# Refining a Three-Helix Minibinder Against an SH3 Domain-Containing Protein

The target is an SH3 domain-containing protein from the bacterium Roseibacillus persicicus, and the sequence used here may be one domain of it. SH3 domains are small folds best known for binding proline-rich peptides.

Target sequence: MKKLTANADYEELDRNPLNLQLGQKVTVGEEDTTWPEWIWCQTDNGLSGYVPKNYLDLENSPQATVTNEFDGTILKVSKGEVIESEFELGGWHWCHDDEGKKGWLPNYLFRHALAE

The site is rich in aromatic side chains: Trp35, Trp38, Trp40, Tyr50, Trp92 and Tyr108. Around them lie acidic residues such as Glu11, Glu12 and Asp32, the basic residues Arg15 and Arg111, and a flat glycine stretch at Gly90 and Gly91.

The binder is an 88-residue minibinder with three helices. Helices 1 and 2 supply most of the interface, and helix 3 adds a few contacts near Trp35.

Starting design: QKLSKEEFKSLLKRWRKQITDLVEIAGDDEEEIKEELKQVMIIYGRELNSFGPDSELKRKFHPLFKELVENNIPVDEFFDELKKLVEQ

Backbone model:
Amino acid sequence: MKKLTANADYEELDRNPLNLQLGQKVTVGEEDTTWPEWIWCQTDNGLSGYVPKNYLDLENSPQATVTNEFDGTILKVSKGEVIESEFELGGWHWCHDDEGKKGWLPNYLFRHALAE
Amino acid sequence: QKLSKEEFKSLLKRWRKQITDLVEIAGDDEEEIKEELKQVMIIYGRELNSFGPDSELKRKFHPLFKELVENNIPVDEFFDELKKLVEQ
């Protein structure tokens, strides 16, 4: 666990977070060399978004099988707030706030600002 | 699930603030800005789920955001183009 301080407010307006269960079948889009760690993913209930490729078995693309449970919940944070990070994956931290809520926060929030 | 025009305009305001904060935090580090923009694409793609599964907007968003990540258009031009998509 690592304590991080947010350098900006962050909030996502997400009514339906993309959650994937182990063994779930999904459809993936084409790979993109601009962000090779991510792939567009669509579930059979119509939700879509980018998912880390290492959470998917892509041998039968465009059909893929989920190999790791993925919780797509995003935390809300205010500038100056301290949160605890469990681990980092693909430029995001999986975090706990002081109320015990869990979710992702992007790395840029925790960078040291220039001249400070 | 489908967002109103007013809800989408609020979403774009929040995205602009987040990208502005990202750029300010990264400063003059162009490689870092490019890398951080790739990370927020995941959020914006997920937030577009709020338009439903067959949104024309989702299809037009991806190539436009890719141009921003690759630094082929400036932030202001990116948001001007997104605003046009809303106004269709």
């Amino acid at each position: 666990m690592k304590k991080l301080t947010a350098n900006a407010d962050y909030e996502e307006l997400d009514r339906n977070p993309l959650n994937l269960q182990l063994g779930q079948k999904v459809t993936v889009g084409e790979e993109d060399t601009t962000w090779p760690e991510w792939i567009w993913c669509q579930t059979d209930n119509g939700l879509s978004g980018y998912v880390p490729k290492n959470y998917l078995d892509l041998e039968n693309s465009p059909q893929a099988t989920v190999t790791n449970e993925f919780d797509g919940t995003i935390l809300k944070v205010s500038k100056g707030e301290v949160i605890e990070s469990e681990f980092e994956l693909g430029g995001w931290h999986w975090c706990h706030d002081d109320e015990g809520k869990k979710g992702w926060l992007p790395n840029y929030l925790f960078r040291h600002a220039l001249a400070e | 699930q489908k967002l109103s025009k007013e809800e989408f305009k609020s979403l774009l305001k929040r995205w602009r603030k987040q990208i502005t904060d990202l750029v300010e935090i990264a400063g003059d580090d162009e490689e870092e800005i490019k890398e951080e923009l790739k990370q927020v694409m995941i959020i914006y793609g997920r937030e577009l789920n709020s338009f439903g599964p067959d949104s024309e907007l989702k299809r037009k968003f991806h190539p436009l955001f890719k141009e921003l990540v690759e630094n082929n258009i400036p932030v202001d031009e990116f948001f001007d183009e997104l605003k046009k998509l809303v106004e269709q």

Structures and binding changes alike are computed by a model, not measured. Each design below is compared with the current lead, the best design up to that point.

## R46Q/E47N

The first design changes two neighbors on helix 2 of the binder, Arg46 to Gln and Glu47 to Asn. Together they are computed to be favorable, and the design becomes the current lead. Arg46 forms a salt bridge with the target's Asp14 and a hydrogen bond to the backbone of Gly72. Gln46 instead lies against Trp40, Gly49 and Tyr50 and hydrogen-bonds to the backbone of Tyr50. Glu47 sits close to Glu12, a residue of the same charge, whereas Asn47 hydrogen-bonds to it. Relief of that repulsion probably helps, though the two substitutions are not separated.

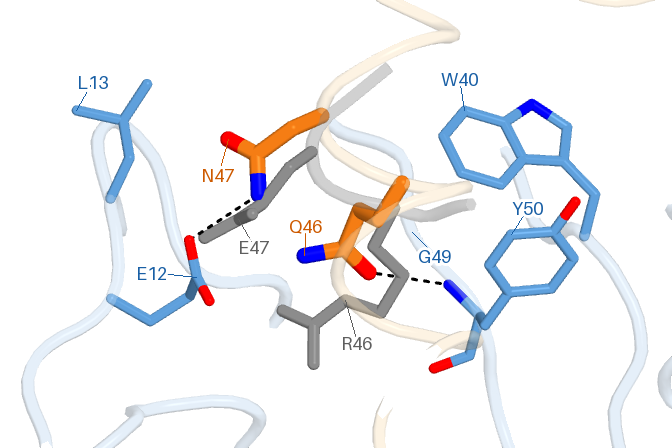
R46Q/E47N with the old binder laid onto the new pose, old side chains in gray, new ones in orange, and target residues Glu12, Leu13, Trp40, Gly49 and Tyr50 in blue. The close-ups each come from a single predicted structure, whose polar contacts are dashed; the description keeps to bonds found in a majority of the models.

## W15L

Trp15, on helix 1 of the binder, becomes Leu. This design is predicted to bind far more weakly, so the lead is unchanged. In the lead, Trp15 rests on the target's Glu12 and hydrogen-bonds to it. Leu15 has no lasting contact with the target, and the whole binder shifts in its modelled pose. The likely reason is that leucine's side chain, being nonpolar, cannot replace the hydrogen bond.

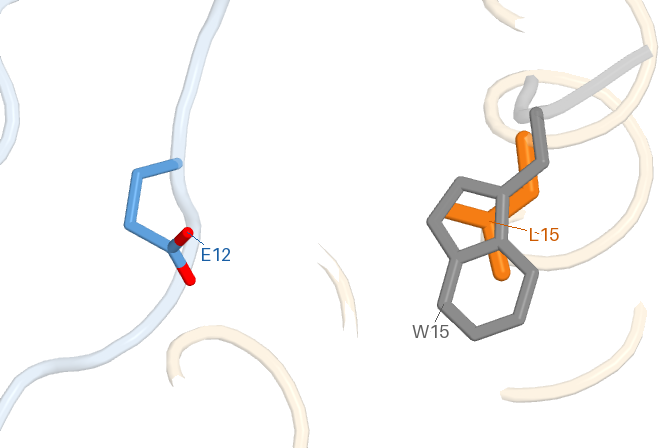
W15L, shown with target residue Glu12.

## Q18N/Y44E

Here Gln18 on helix 1 becomes Asn and Tyr44 on helix 2 becomes Glu. The predicted effect of the pair is negative, and the lead stays in place. Gln18 lies on the target's Tyr10 and hydrogen-bonds to the backbone of Glu11; Asn18 turns up against Ala8 and hydrogen-bonds to Tyr108. Tyr44 has only a marginal contact with Glu12, while Glu44 packs against Tyr108 and hydrogen-bonds to it. The pose shifts as well, and Trp15 loses its hydrogen bond to Glu12. Asn is shorter than Gln, which may be why the Tyr10 contact goes, but the substitutions cannot be judged separately.

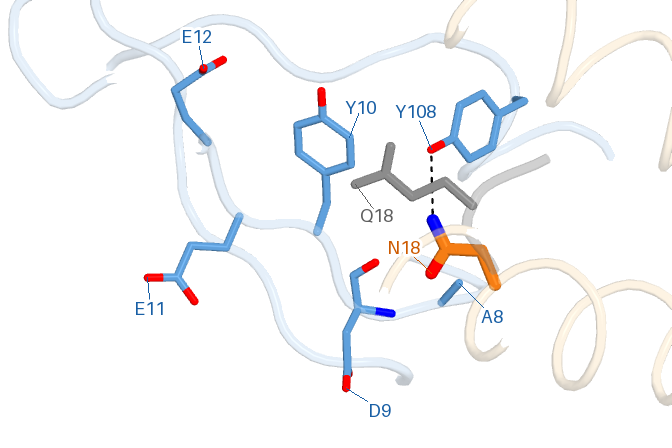
Q18N, shown with target residues Ala8, Asp9, Tyr10, Glu11, Glu12 and Tyr108.

## Q39A

A single substitution on helix 2 trims Gln39 to Ala. Predicted affinity increases, and this design is the new current lead. Gln39 sits against the target's Gly91, and its backbone hydrogen-bonds to Trp92. Ala39 keeps both contacts. Elsewhere, the binder's Ile25 gains contact with His112, while His62 loses a hydrogen bond to Asp32. A small nonpolar side chain probably suits the glycine surface better than a longer polar one that makes no hydrogen bond of its own there.

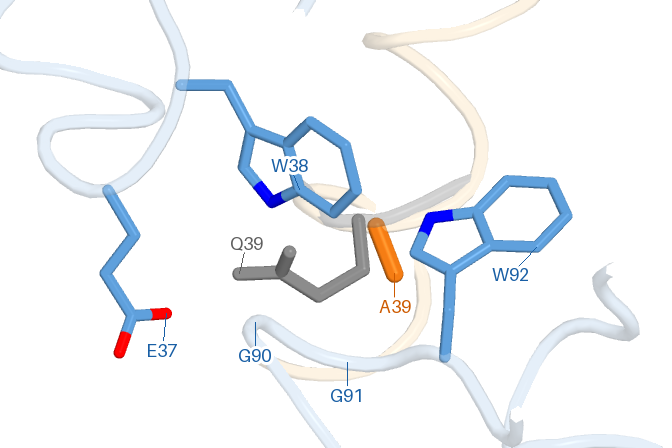
Q39A, shown with target residues Glu37, Trp38, Gly90, Gly91 and Trp92.

## M41G/G45T

Two helix 2 positions change together, Met41 to Gly and Gly45 to Thr. The pair is computed to be strongly favorable and is carried forward as the current lead. Met41 packs against the target's Trp35, which Gly41 scarcely reaches. Gly45 has little contact with Tyr50, but Thr45 lies against both Trp35 and Tyr50. The hydrogen bond from His62 to Asp32 also returns. It seems that Thr45 takes over the contact with Trp35 that Met41 gives up, although neither substitution is tested alone.

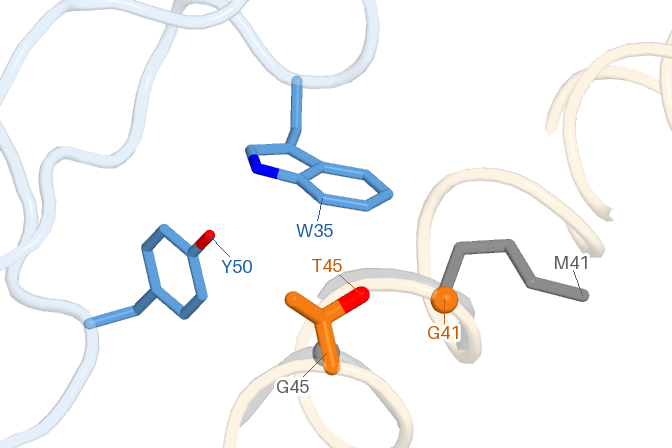
M41G/G45T, shown with target residues Trp35 and Tyr50.

## L11F/I42F

Leu11 on helix 1 and Ile42 on helix 2 both become Phe. The design is predicted to bind much more weakly and is not kept. Phe11 still packs on the target's Leu13, as Leu11 does. Phe42 keeps Ile42's contacts with Trp35, Trp38 and Tyr50 and even adds Trp92. The binder's Leu3 does lose Leu13, but the contacts do not account for so large a drop. Crowding by the bulkier rings is one possibility.

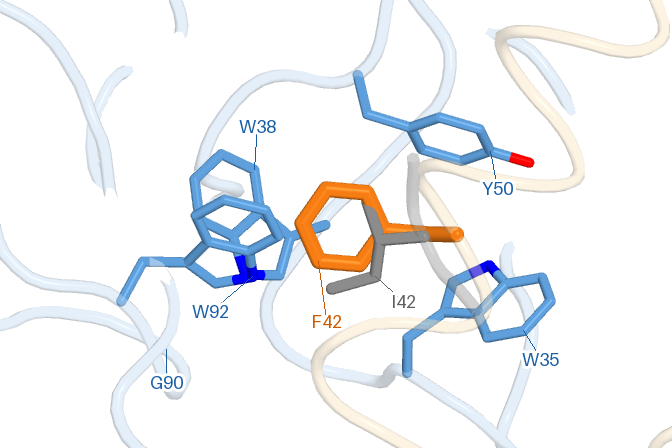
I42F, shown with target residues Trp35, Trp38, Tyr50, Gly90 and Trp92.

## G41W

Gly41 on helix 2 now becomes Trp, the largest side chain available. The predicted effect is negative, so Gly41 stays. Gly41 makes only slight contact with the target's Trp35, while Trp41 packs on Asp32 and Thr34. Around it, Lys38 moves from Thr34 to Trp35, Thr45 loses Trp35, and Phe51 loses Leu13. The new bulk probably disturbs neighbors that were already well placed.

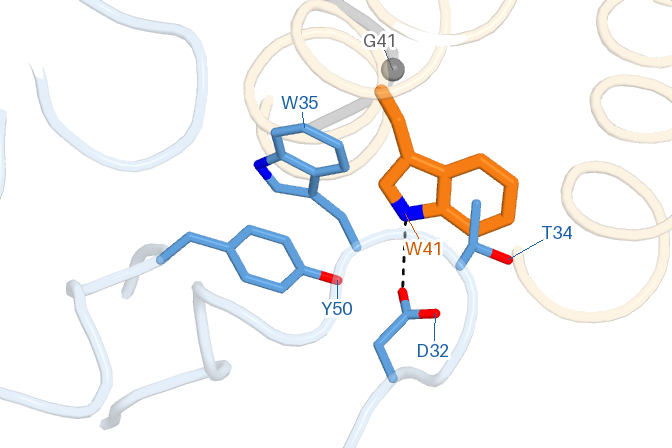
G41W, shown with target residues Asp32, Thr34, Trp35 and Tyr50.

## E32F/I42M

Two helix 2 residues change, Glu32 to Phe and Ile42 to Met. Predicted affinity is essentially unchanged, and the lead is retained. Glu32 forms a salt bridge with the target's Arg111; Phe32 gives that up but packs on both Arg111 and Tyr108. Met42 holds Trp35, Trp38 and Tyr50, as Ile42 does, and adds Trp92. The new nonpolar contacts may offset the lost salt bridge, but two opposing effects could also be hidden in the pair.

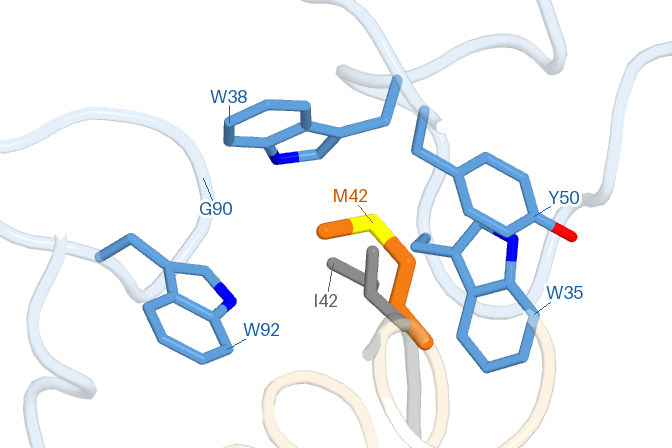
I42M, shown with target residues Trp35, Trp38, Tyr50, Gly90 and Trp92.

## L22A/A39V

Leu22 on helix 1 shrinks to Ala, and Ala39 on helix 2 grows to Val. Together they are computed to be strongly unfavorable, and the lead stands. Ala22 still touches the target's Tyr108, but with a smaller nonpolar surface than Leu22. Val39 keeps the contact with Gly91 and the backbone hydrogen bond to Trp92, and also packs on Trp92. The loss of nonpolar surface at position 22 may contribute, yet the contacts alone do not explain the size of the drop.

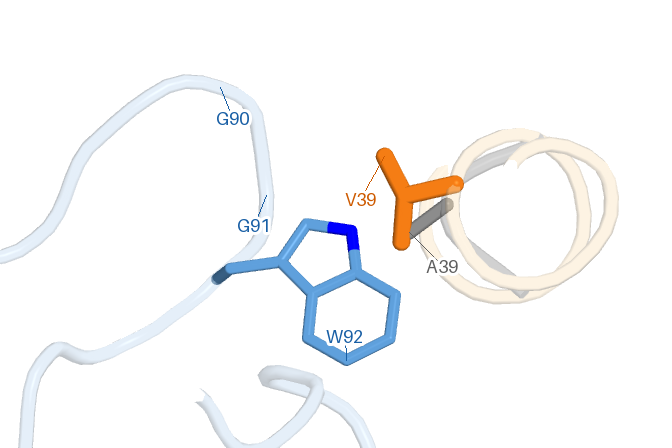
A39V, shown with target residues Gly90, Gly91 and Trp92.

## E32D/A39L

On helix 2, Glu32 becomes Asp and Ala39 becomes Leu. This design is predicted to bind far more weakly than the lead, which does not change. Asp32 of the binder keeps both the packing and the salt bridge with the target's Arg111. Leu39 still lies on Gly91, but the backbone hydrogen bond from position 39 to Trp92 is gone. The larger side chain may hold the helix backbone away from the target, though the pair is only tested together.

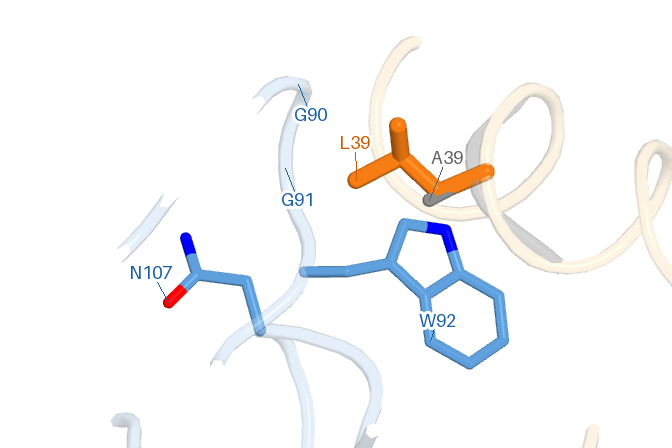
A39L, shown with target residues Gly90, Gly91, Trp92 and Asn107.

## L11N/K38Q

Leu11 on helix 1 becomes Asn, and Lys38 on helix 2 becomes Gln. The pair has almost no predicted effect, and the lead is kept. Leu11 packs on the target's Leu13, while Asn11 makes only faint contact with Glu12 and Leu13. Lys38 packs on Thr34, and Gln38 hydrogen-bonds to that residue's backbone. Arg14 also gains a salt bridge with Glu12, while Phe51 loses Arg15. New polar contacts may balance the lost nonpolar one.

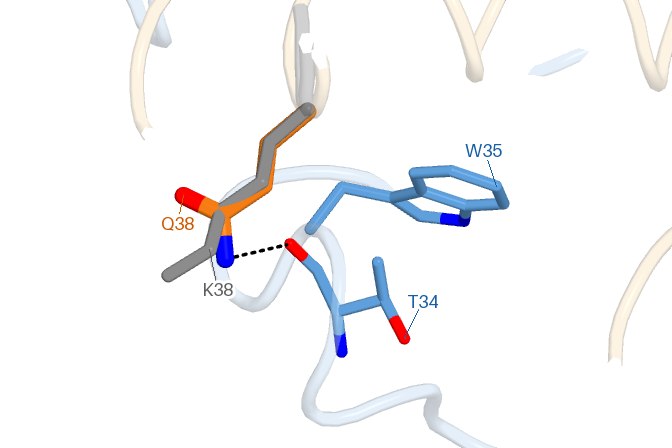
K38Q, shown with target residues Thr34 and Trp35.

## A39S/Q46V

Two more helix 2 positions change, Ala39 to Ser and Gln46 to Val. Predicted affinity decreases, and the design is set aside. Ser39 keeps Ala39's contacts and adds a hydrogen bond to the backbone of the target's Gly91. Val46 still packs on Trp40 and Gly49 but loses Tyr50, both the packing and the hydrogen bond to its backbone. Valine's side chain cannot hydrogen-bond, which may be part of the cost, but the share of each substitution is unknown.

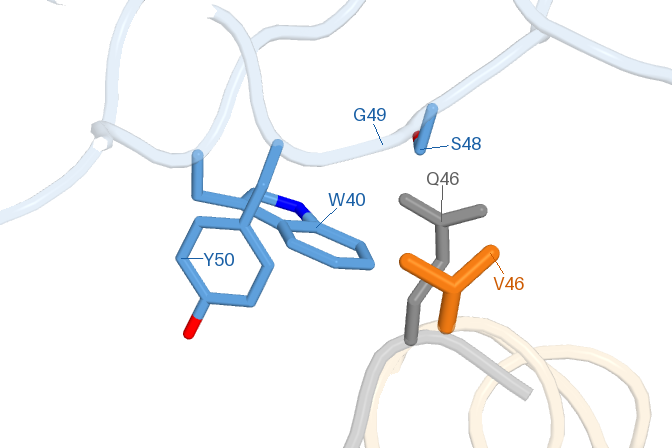
Q46V, shown with target residues Trp40, Ser48, Gly49 and Tyr50.

## D21S/D29W

Asp21 on helix 1 becomes Ser, and Asp29, in the loop after it, becomes Trp. The design is computed to be strongly unfavorable, leaving the lead as it was. Asp21 packs on the target's Ala8, and Asp29 has no lasting contact. For the new residues the model gives no placement reliable enough to read, so the contacts cannot say why the prediction falls.

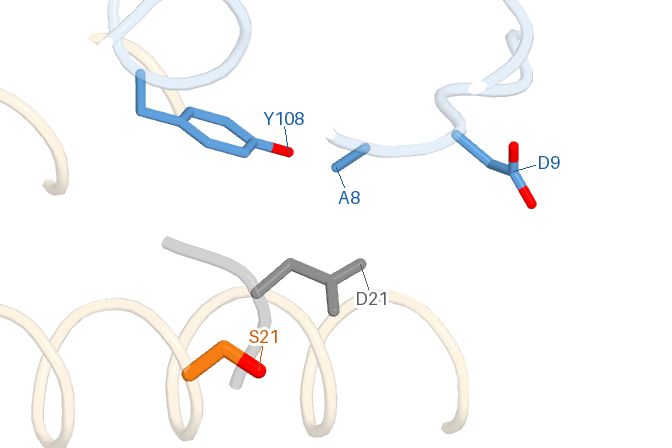
D21S, shown with target residues Ala8, Asp9 and Tyr108.

## L3Q/V40I

Leu3, in the loop before helix 1, becomes Gln, and Val40 on helix 2 becomes Ile. The predicted effect is negative, and neither substitution is adopted. Leu3 packs on the target's Leu13, a contact Gln3 does not hold. Ile40 keeps Val40's contacts with Pro106 and Tyr108. A polar side chain is a poor match for Leu13, which may explain some of the loss.

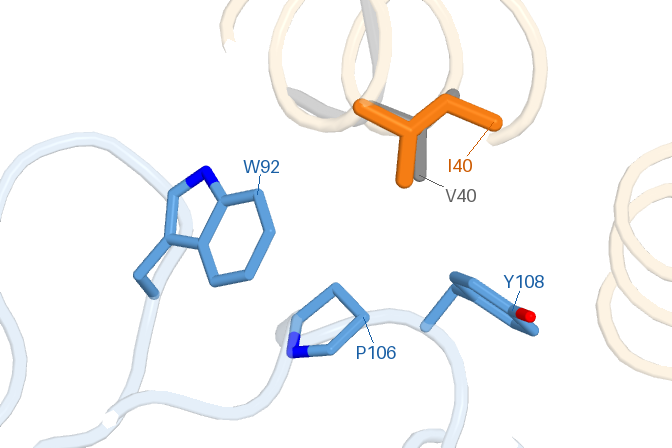
V40I, shown with target residues Trp92, Pro106 and Tyr108.

## E36F/I43Q

Glu36 becomes Phe and Ile43 becomes Gln, both on helix 2. The pair is predicted to bind much more weakly, and the lead holds. Glu36 packs on the target's Asn107 and Tyr108 and hydrogen-bonds to the backbone of Tyr108. Phe36 keeps the packing and adds Arg111, but cannot make that hydrogen bond. Gln43 touches the same Glu12, Ile74 and Trp92 as Ile43, while Trp15 loses its hydrogen bond to Glu12. Replacing a polar group where it bonds and a nonpolar one where it packs is a plausible cause.

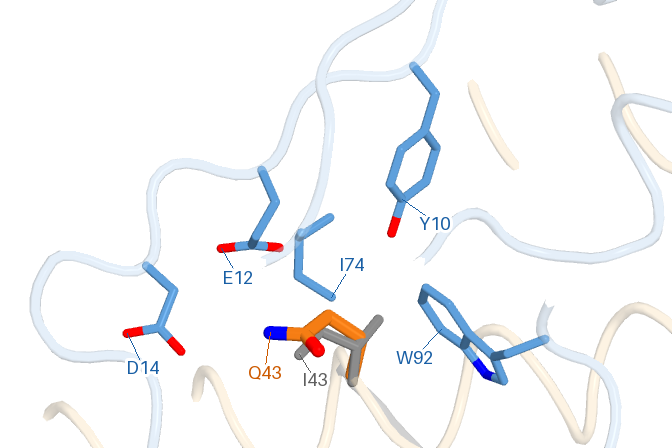
I43Q, shown with target residues Tyr10, Glu12, Asp14, Ile74 and Trp92.

## I25Y/V40Y

Ile25 on helix 1 and Val40 on helix 2 both become Tyr. Predicted affinity drops sharply, and the lead is unchanged. Ile25 packs on the target's Asn7, Tyr108 and Arg111, and its backbone hydrogen-bonds to His112. Tyr25 packs only on His112. Tyr40 keeps Pro106 and Tyr108, but Trp15 and Gln18 lose their hydrogen bonds to Glu12 and to the backbone of Glu11. The larger, more polar side chains probably fit this surface poorly.

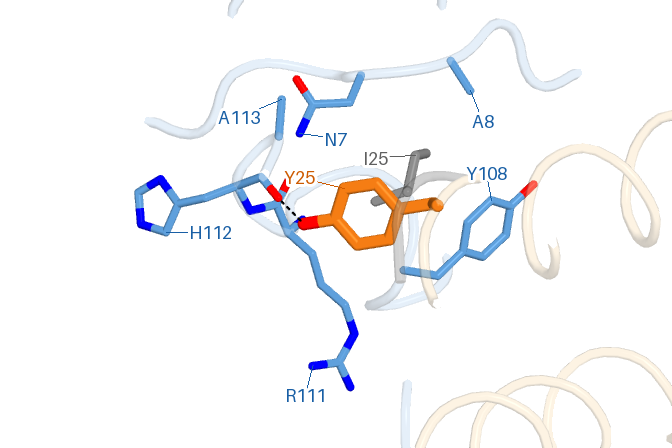
I25Y, shown with target residues Asn7, Ala8, Tyr108, Arg111, His112 and Ala113.

## The Final Design

The best design overall is the lead set by M41G/G45T. It carries R46Q, E47N, Q39A, M41G and G45T, and is predicted to bind far more tightly than the starting design.

Final design: QKLSKEEFKSLLKRWRKQITDLVEIAGDDEEEIKEELKAVGIIYTQNLNSFGPDSELKRKFHPLFKELVENNIPVDEFFDELKKLVEQ

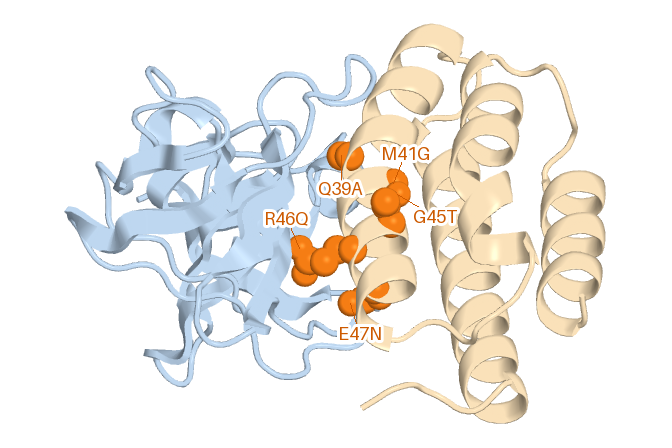
The whole final complex, with the target in pale blue, the binder in pale orange, and the side chains that differ from the start as orange spheres.

## What This Target Wants From a Binder

The predictions favor a binder whose second helix runs along the aromatic surface with side chains matched in size to each spot. Beside Gly91, position 39 does best with Ala: it replaces Gln to advantage on its own, and Val, Leu and Ser all appear in weaker designs, though each alongside another substitution. Near Trp35 and Tyr50, the favored combination is Gly41 with Thr45, and Trp41 is unfavorable by itself. Gln46 suits the edge formed by Trp40 and Tyr50, where it can both pack and hydrogen-bond. Position 42 seems to accept Ile or Met, while Phe there appears only in a much weaker design.

On helix 1, Trp15 is the clearest anchor, because its loss alone is predicted to be very costly. It needs a side chain that can both pack on Glu12 and hydrogen-bond to it. Leu22, Ile25 and Ile43 are best left nonpolar and close to their present size, and Glu36 is best kept for its hydrogen bond to the backbone of Tyr108. These four rest on paired substitutions, so the evidence is weaker. Positions 11, 32 and 38 look more tolerant, since some changes there leave the prediction level, although paired effects may cancel.

What to avoid, on these predictions, is bulk against the glycine surface, a negative charge facing Glu12, and the exchange of a hydrogen-bonding side chain for one that cannot bond. Added contacts are not a reliable guide: Phe42 and Val39 both touch more of the target, yet sit in designs predicted to be much weaker.